User: What surface of the target does this nanobody cover? The target is a protein-tyrosine-phosphatase from Candidatus Prometheoarchaeum syntrophicum.

Target sequence: MGITMNRLKNAMDIGIVCIDNTKLSPVAAVLFRSYALQSNIPKVRDIQFYDAGYKRGGEVANSAKGFLQTQGFGTTYMLESRRIDKQWIKSKDIILTMDKFIKRDIIYDYPLVHQDLKEKVFTLTEIAGIQEKIRDPGENYEEDLDSVFLLIDKCCKKIIKKLEQAN

Starting nanobody: QVQLVETGGGLVQAGGSLRLSCAASGNISRALLMGWFRQAPGKQRELVAAIIDDEQIHYADSVKGRFTISRDNTKGSVYLQMNSLKPEDTAVYYCAAYILSPDYKLSKYWGRGTQVTVSS

Structure prediction before any mutation:
Amino acid sequence: MGITMNRLKNAMDIGIVCIDNTKLSPVAAVLFRSYALQSNIPKVRDIQFYDAGYKRGGEVANSAKGFLQTQGFGTTYMLESRRIDKQWIKSKDIILTMDKFIKRDIIYDYPLVHQDLKEKVFTLTEIAGIQEKIRDPGENYEEDLDSVFLLIDKCCKKIIKKLEQAN
Amino acid sequence: QVQLVETGGGLVQAGGSLRLSCAASGNISRALLMGWFRQAPGKQRELVAAIIDDEQIHYADSVKGRFTISRDNTKGSVYLQMNSLKPEDTAVYYCAAYILSPDYKLSKYWGRGTQVTVSS
Repeated sequence: MGITMNRLKNAMDIGIVCIDNTKLSPVAAVLFRSYALQSNIPKVRDIQFYDAGYKRGGEVANSAKGFLQTQGFGTTYMLESRRIDKQWIKSKDIILTMDKFIKRDIIYDYPLVHQDLKEKVFTLTEIAGIQEKIRDPGENYEEDLDSVFLLIDKCCKKIIKKLEQAN
Repeated sequence: QVQLVETGGGLVQAGGSLRLSCAASGNISRALLMGWFRQAPGKQRELVAAIIDDEQIHYADSVKGRFTISRDNTKGSVYLQMNSLKPEDTAVYYCAAYILSPDYKLSKYWGRGTQVTVSS
């Protein structure tokens, strides 16, 4: 089931989940906040973004900070890794996952937290309307992380436009 | 606690210029947005210009090419140079800071505003 227009219209708290919150979801959160704050639509500027990992990691990786700095974004406020839990999931209006496996695992592992998580948990590319898949390396080394970050950037821009269109 | 104080408003004829200043007190080191909003009577408060993430500059379409936002890194002050002013620019102008709190919520802080009136 795709996301409803009503959920897009009413969303105020958006979660972003990757494997361990050290690379992909921290980048996405910075990009989402920046693009939302530049919106001409007041409600979109008010949306809060929260990054987390399915598993707990450590500090935000230098590759993530380096990409953002190269693109002209500040990194001095980037957050330590945190893990999702029942309360975190419950408090979000939309949860965006980096891939379909994280999406499946959240829906499967937390059914009692929300009556129908399928209505609020979606992949980033699914909402962006992009066919290409995001590969989340987790703790593994990945040589071409910049290409993954650029795909995330494209998704963030498209999703902000969708949020604007719903309002 | 963050406090923002605007100065530089006033009455000016159409085609004229004004420069608004915003002095910030308190800790703004985690500010993701520093900028200017305006509100005309009976209208919603709207974004005019902002510096986002220290380097991204955004302008409302209605002011592009006429207004310039800038920042004094030494003082931490934010300025809005308003040129080629039109009567429709008449509004109360508010300095704003959006600050990322330690609990990861983005909180808004506003000044009291300064009146800008553009006569035809």

Reply: It covers a helical face bearing target R33, S34, L37 and Q38, the nearby R45, D46 and Q48, and a loop stretch from G72 to L79. Every structure and binding verdict here comes from computation, with no experimental measurement behind it. Numbering is sequential along each chain, without an antibody scheme. Each candidate is compared with the parent sequence, meaning the best design so far.

User: Does Q56->K in the binder bring about stronger binding than the starting sequence?

Reply: Yes, stronger binding is predicted. In CDR2, Q56 hydrogen-bonds to the backbone of target G72 and rests against F73. Lysine keeps both contacts and also reaches the target Q71 backbone, while binder D53 gains a hydrogen bond to target S34. A longer side chain with a charged tip plausibly suits the loop's carbonyls. K56 enters the parent sequence.

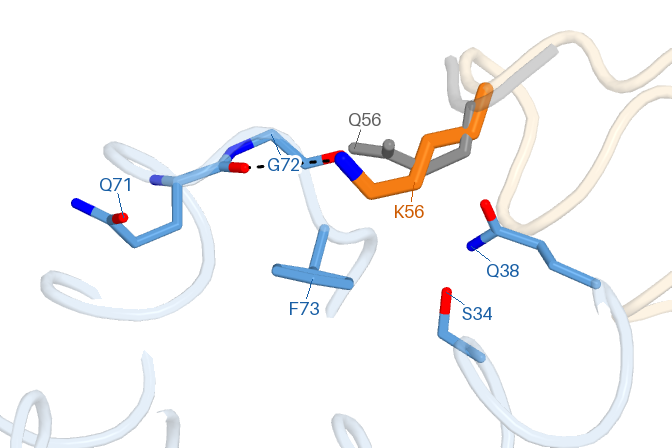
Q56->K near target Q71, G72 and F73, with the old side chain gray, the new one orange and target residues blue. Here and below, any dashes link polar atoms that lie close in one sampled model; some don't hold up in repeat predictions, and the text doesn't count them.

User: I'm deciding whether to order L100->F. Does it bind better or worse than the parent sequence?

Reply: Neither, it is predicted to be about the same. This CDR3 leucine touches target R33 and Y77, and phenylalanine trades Y77 for L79. Binder R30 picks up target M78, but binder L32 loses target R33 and Y77. The gains and losses may cancel, and L100 stays.

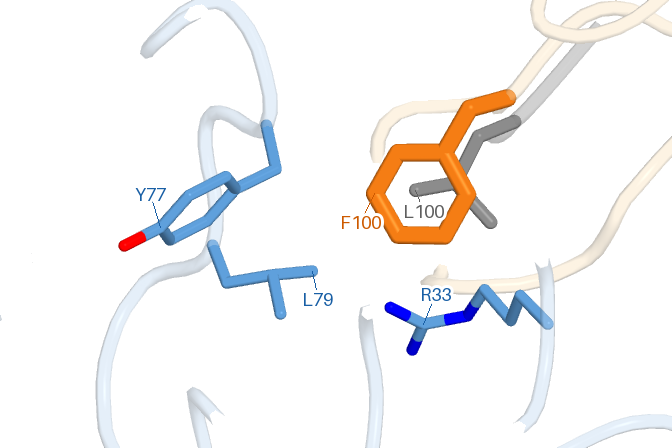
L100->F beside target R33, Y77 and L79.

User: Evaluate how L106->I affects the binder.

Reply: It probably matches the parent sequence. The backbone hydrogen bond from this CDR3 position to target Q48 survives, while the side chain's packing shifts from target L37 to Q48. That looks like an even exchange, so L106 remains.

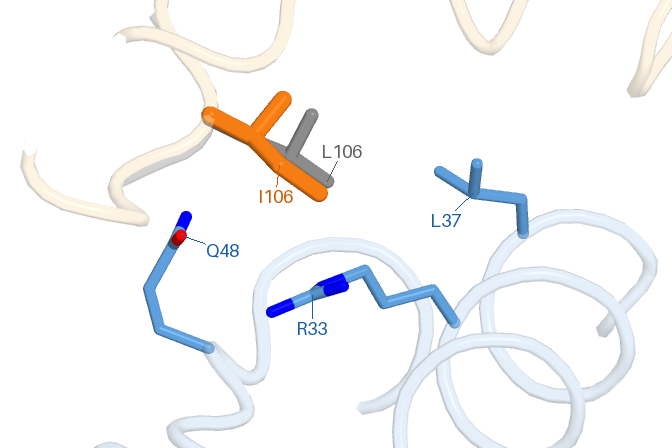
L106->I with target R33, L37 and Q48.

User: Is I52->L likely to strengthen binding?

Reply: No, it is predicted to weaken it greatly. I52 in CDR2 lies against target L37 and Q38, and the leucine candidate cannot be placed reliably on the target. Since the two residues are similar in size and hydrophobicity, isoleucine's branching near the backbone may be what fits. I52 is kept.

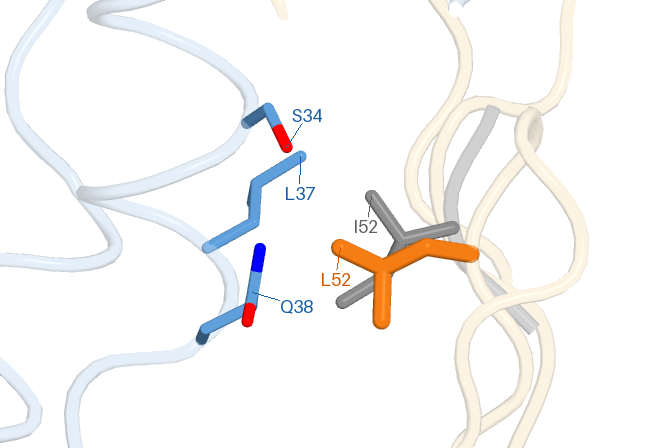
I52->L next to target S34, L37 and Q38.

User: Judge the Y98->F candidate: does binding drop?

Reply: Yes, predicted binding drops. Y98 in CDR3 presses on target L37, whereas phenylalanine only grazes it. The hydroxyl may help position the ring, although it shows no hydrogen bond to the target. Tyrosine stays.

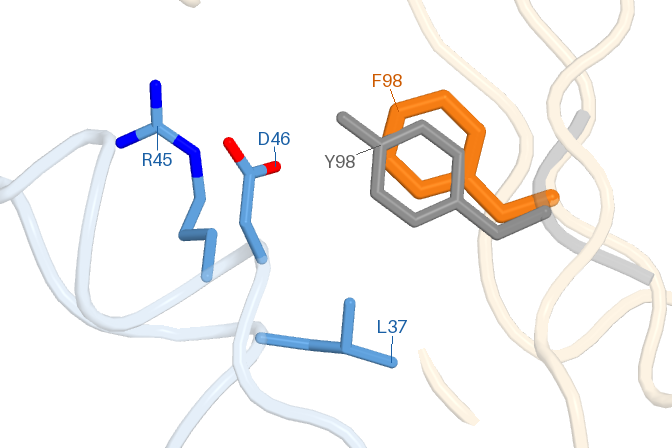
Y98->F near target L37, R45 and D46.

User: How does H58->R change affinity?

Reply: It is expected to raise it. The CDR2 histidine lies against target Q38 and hydrogen-bonds to its backbone. Arginine keeps the packing without that bond, and binder K56 now also touches Q38. The two long side chains may enclose the glutamine better together. R58 joins K56 in the parent sequence.

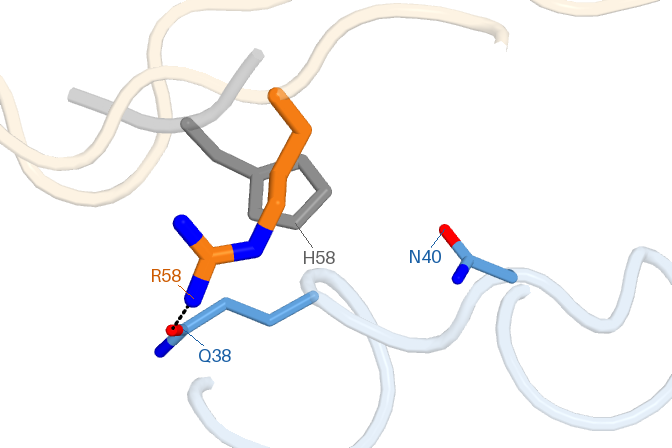
H58->R with target Q38 and N40.

User: Does L32->F give stronger binding than this parent sequence?

Reply: No, modelled binding weakens sharply. L32 in CDR1 contacts target R33 and L37, and the ring adds V30, S34 and Y77. New framework contacts also form with target P42 and R45. However, binder R30 loses target Y77, binder L47 loses target R45, and binder I52 loses target L37. The bulk seems to tilt the nanobody into a poorer fit, so L32 is retained.

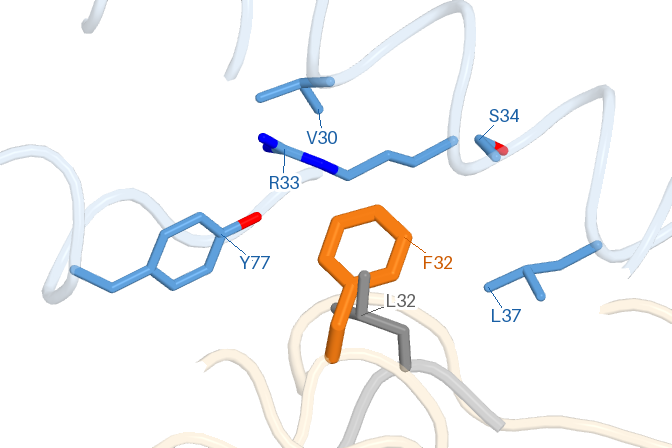
L32->F among target V30, R33, S34, L37 and Y77.

User: If I order R58->G, should I expect better or worse binding?

Reply: Worse, with a large predicted drop. Arginine leans on target Q38, while glycine has no side chain and makes no lasting contact. It may also loosen the CDR2 backbone. R58 stays.

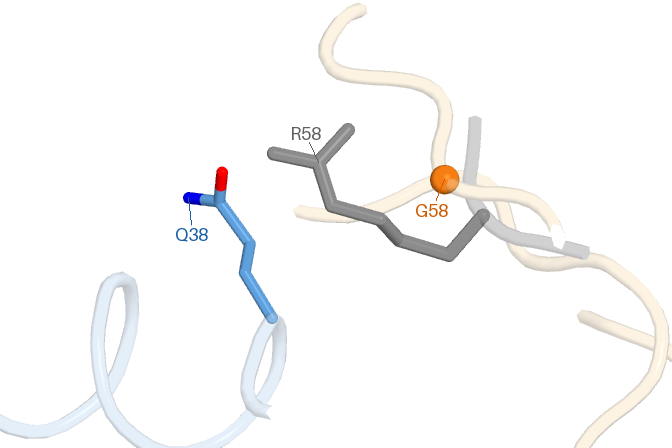
R58->G beside target Q38.

User: Evaluate D53->R against the parent sequence.

Reply: It probably underperforms by a wide margin. D53 in CDR2 hydrogen-bonds to target S34 and touches F73, but the arginine candidate has no dependable bound arrangement. Swapping a short hydrogen-bond acceptor for a long, positive donor likely spoils that fit. D53 remains.

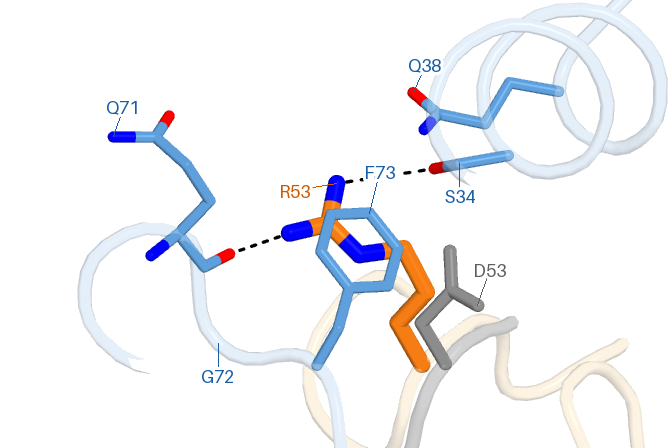
D53->R near target S34, Q38, G72 and F73.

User: Is I52->D likely to improve binding?

Reply: No, it is expected to be far weaker. Isoleucine covers target L37 and Q38, and with aspartate the prediction settles on no convincing complex. Burying a charge against leucine is costly, though the I52->L result suggests that shape matters here too. The replacement is dropped.

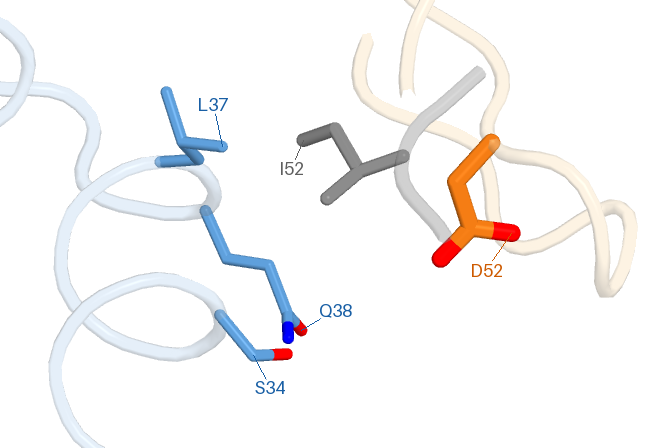
I52->D laid onto the earlier design's pose, with target S34, L37 and Q38.

User: Judge L106->T: does binding fall?

Reply: Yes, it falls steeply in the prediction. Leucine supplies packing against target L37 and a backbone bond to Q48, while the threonine candidate's placement is uncertain. Isoleucine is tolerated and branches at the same carbon, so threonine's smaller size and polarity are the likelier causes. L106 stays.

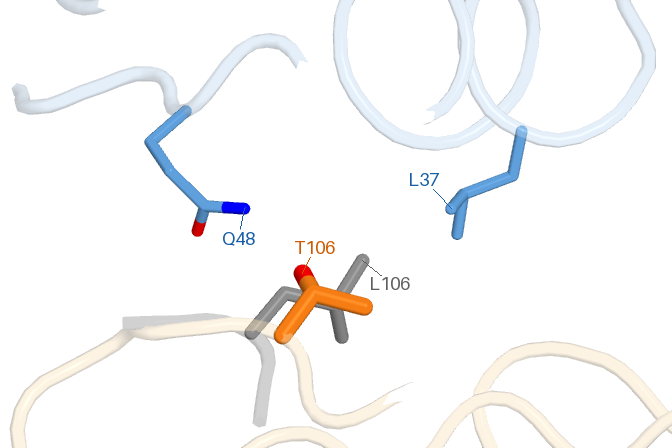
L106->T with target L37 and Q48.

User: What does K56->V do to affinity?

Reply: It lowers computed affinity considerably. In the current parent sequence K56 rests on target Q38, and valine does too, so the contacts don't explain the loss. Lysine's reach or charge may matter, and it is kept.

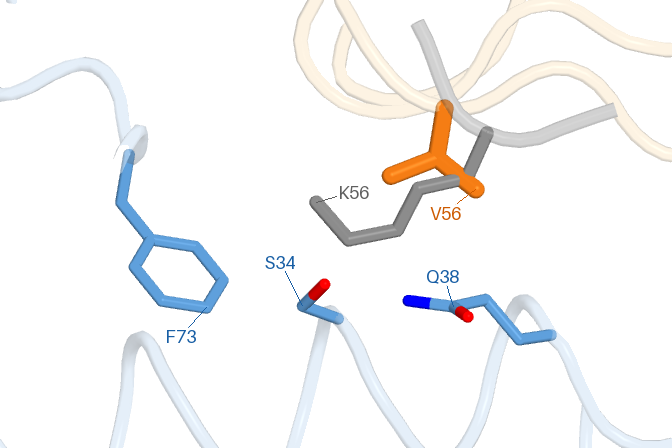
K56->V near target S34, Q38 and F73.

User: Does Y98->S bring about stronger binding?

Reply: No, much weaker binding is predicted. Serine removes the ring that meets target L37, and no trustworthy binding mode emerges. Together with the milder loss for phenylalanine, this suggests that both ring and hydroxyl contribute. Y98 remains.

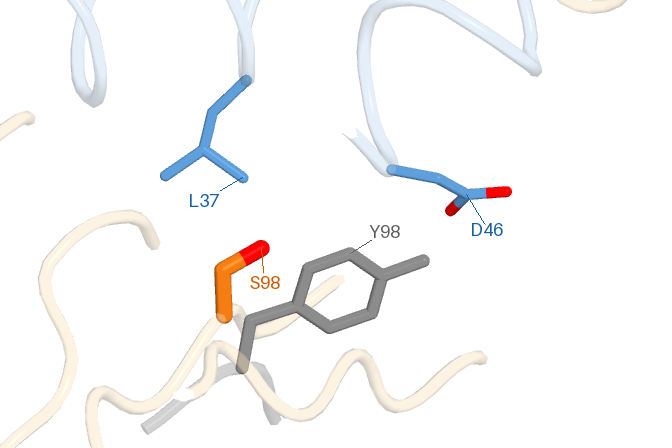
Y98->S beside target L37 and D46.

User: I'm considering ordering L100->F now that the parent sequence carries R58. Is it better or worse?

Reply: Worse, and predicted binding drops a long way. Leucine still touches target R33 and Y77, but this time the phenylalanine candidate cannot be positioned with confidence. The same replacement is neutral alongside H58, so R58 may leave the binder less freedom to adjust around the ring. L100 is kept.

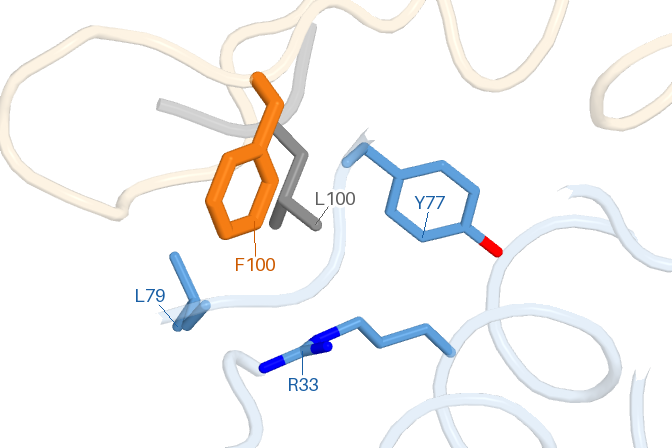
L100->F with target R33, Y77 and L79.

User: Evaluate the effect of K108->R.

Reply: It probably underperforms the parent sequence. Both residues form a salt bridge from CDR3 to target D46, and arginine adds packing against it. These contacts offer no clear reason for the decline. K108 stays.

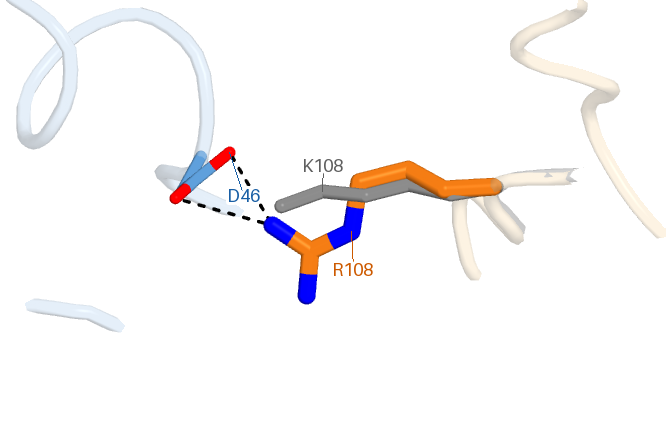
K108->R next to target D46.

User: Is Y104->N likely to strengthen binding?

Reply: Yes, and the predicted gain is large. Y104 in CDR3 lies against target R33 and Y77 and hydrogen-bonds to the Y77 backbone. Asparagine only brushes target R33, Q48, F49, Y50, D51 and L79. The contacts alone don't account for the gain, but a smaller polar residue may relieve crowding. N104 is carried into the parent sequence.

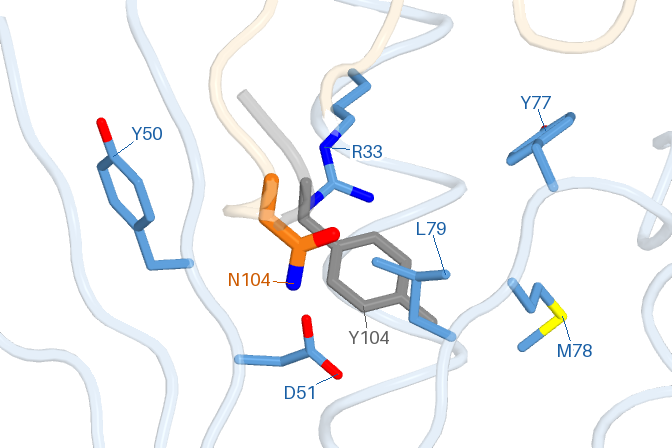
Y104->N among target R33, Y50, D51, Y77 and L79.

User: Judge the D53->P candidate: does binding drop?

Reply: Yes, modelled binding drops heavily. Proline loses the hydrogen bond to target S34 and holds no stable contact. Binder R30 also loses its bond to the target Y77 backbone, and binder K56 leaves target F73. Proline's rigid backbone may distort CDR2 and disturb its neighbours. D53 is retained.

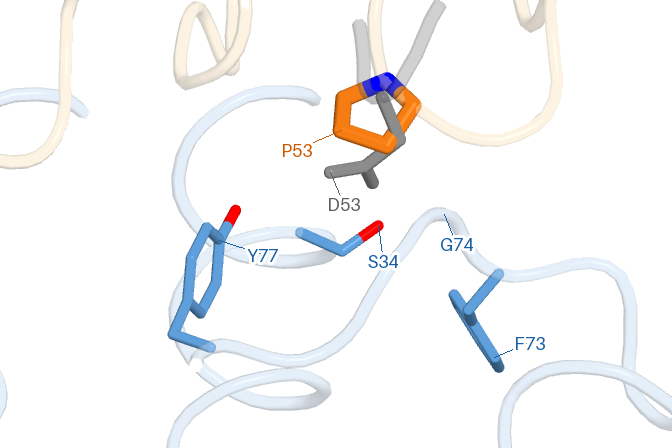
D53->P near target S34, F73, G74 and Y77.

User: Which design comes out best overall?

Reply: The one combining Q56->K, H58->R and Y104->N. It is predicted to bind far better than the starting nanobody, and its interface is modelled with confidence.

Final sequence: QVQLVETGGGLVQAGGSLRLSCAASGNISRALLMGWFRQAPGKQRELVAAIIDDEKIRYADSVKGRFTISRDNTKGSVYLQMNSLKPEDTAVYYCAAYILSPDNKLSKYWGRGTQVTVSS

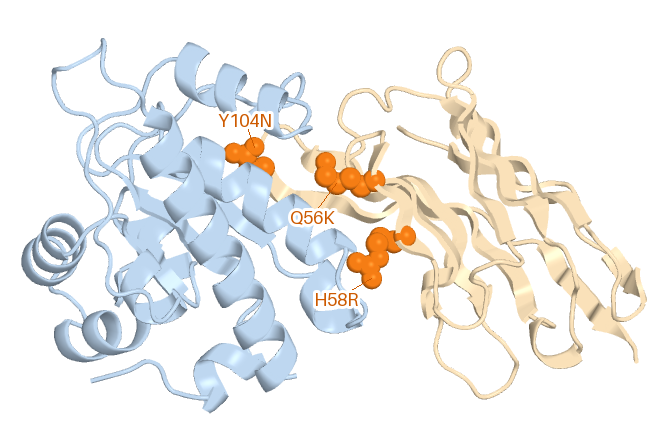
The whole final complex, with the target pale blue, the binder pale orange and side chains that differ from the start as orange spheres.

User: What does this target want from a binder?

Reply: The predictions favor a closely fitted hydrophobic cluster around target L37, made of binder L32, L33, I52, Y98 and L106. Among the residues tried, that means leucine at 32, isoleucine at 52, tyrosine at 98, and leucine or isoleucine at 106.

Around that cluster, they favor long, positive side chains at binder 56 and 58 beside target Q38, with K56 also reaching the target G72 backbone. Binder D53 provides a short acceptor for target S34, binder K108 pairs with target D46, and binder L100 covers target R33 and Y77. At binder 104, a small polar asparagine is much preferred to tyrosine.

They argue against aromatic bulk at binder 32, or at 100 once R58 is present, and against small polar residues in the hydrophobic cluster. They also disfavor shortening 56 or 58, and arginine or proline at 53. Even conservative replacements at 52, 98 and 108 cost predicted affinity, and extra contacts alone are a poor guide to what this surface favors.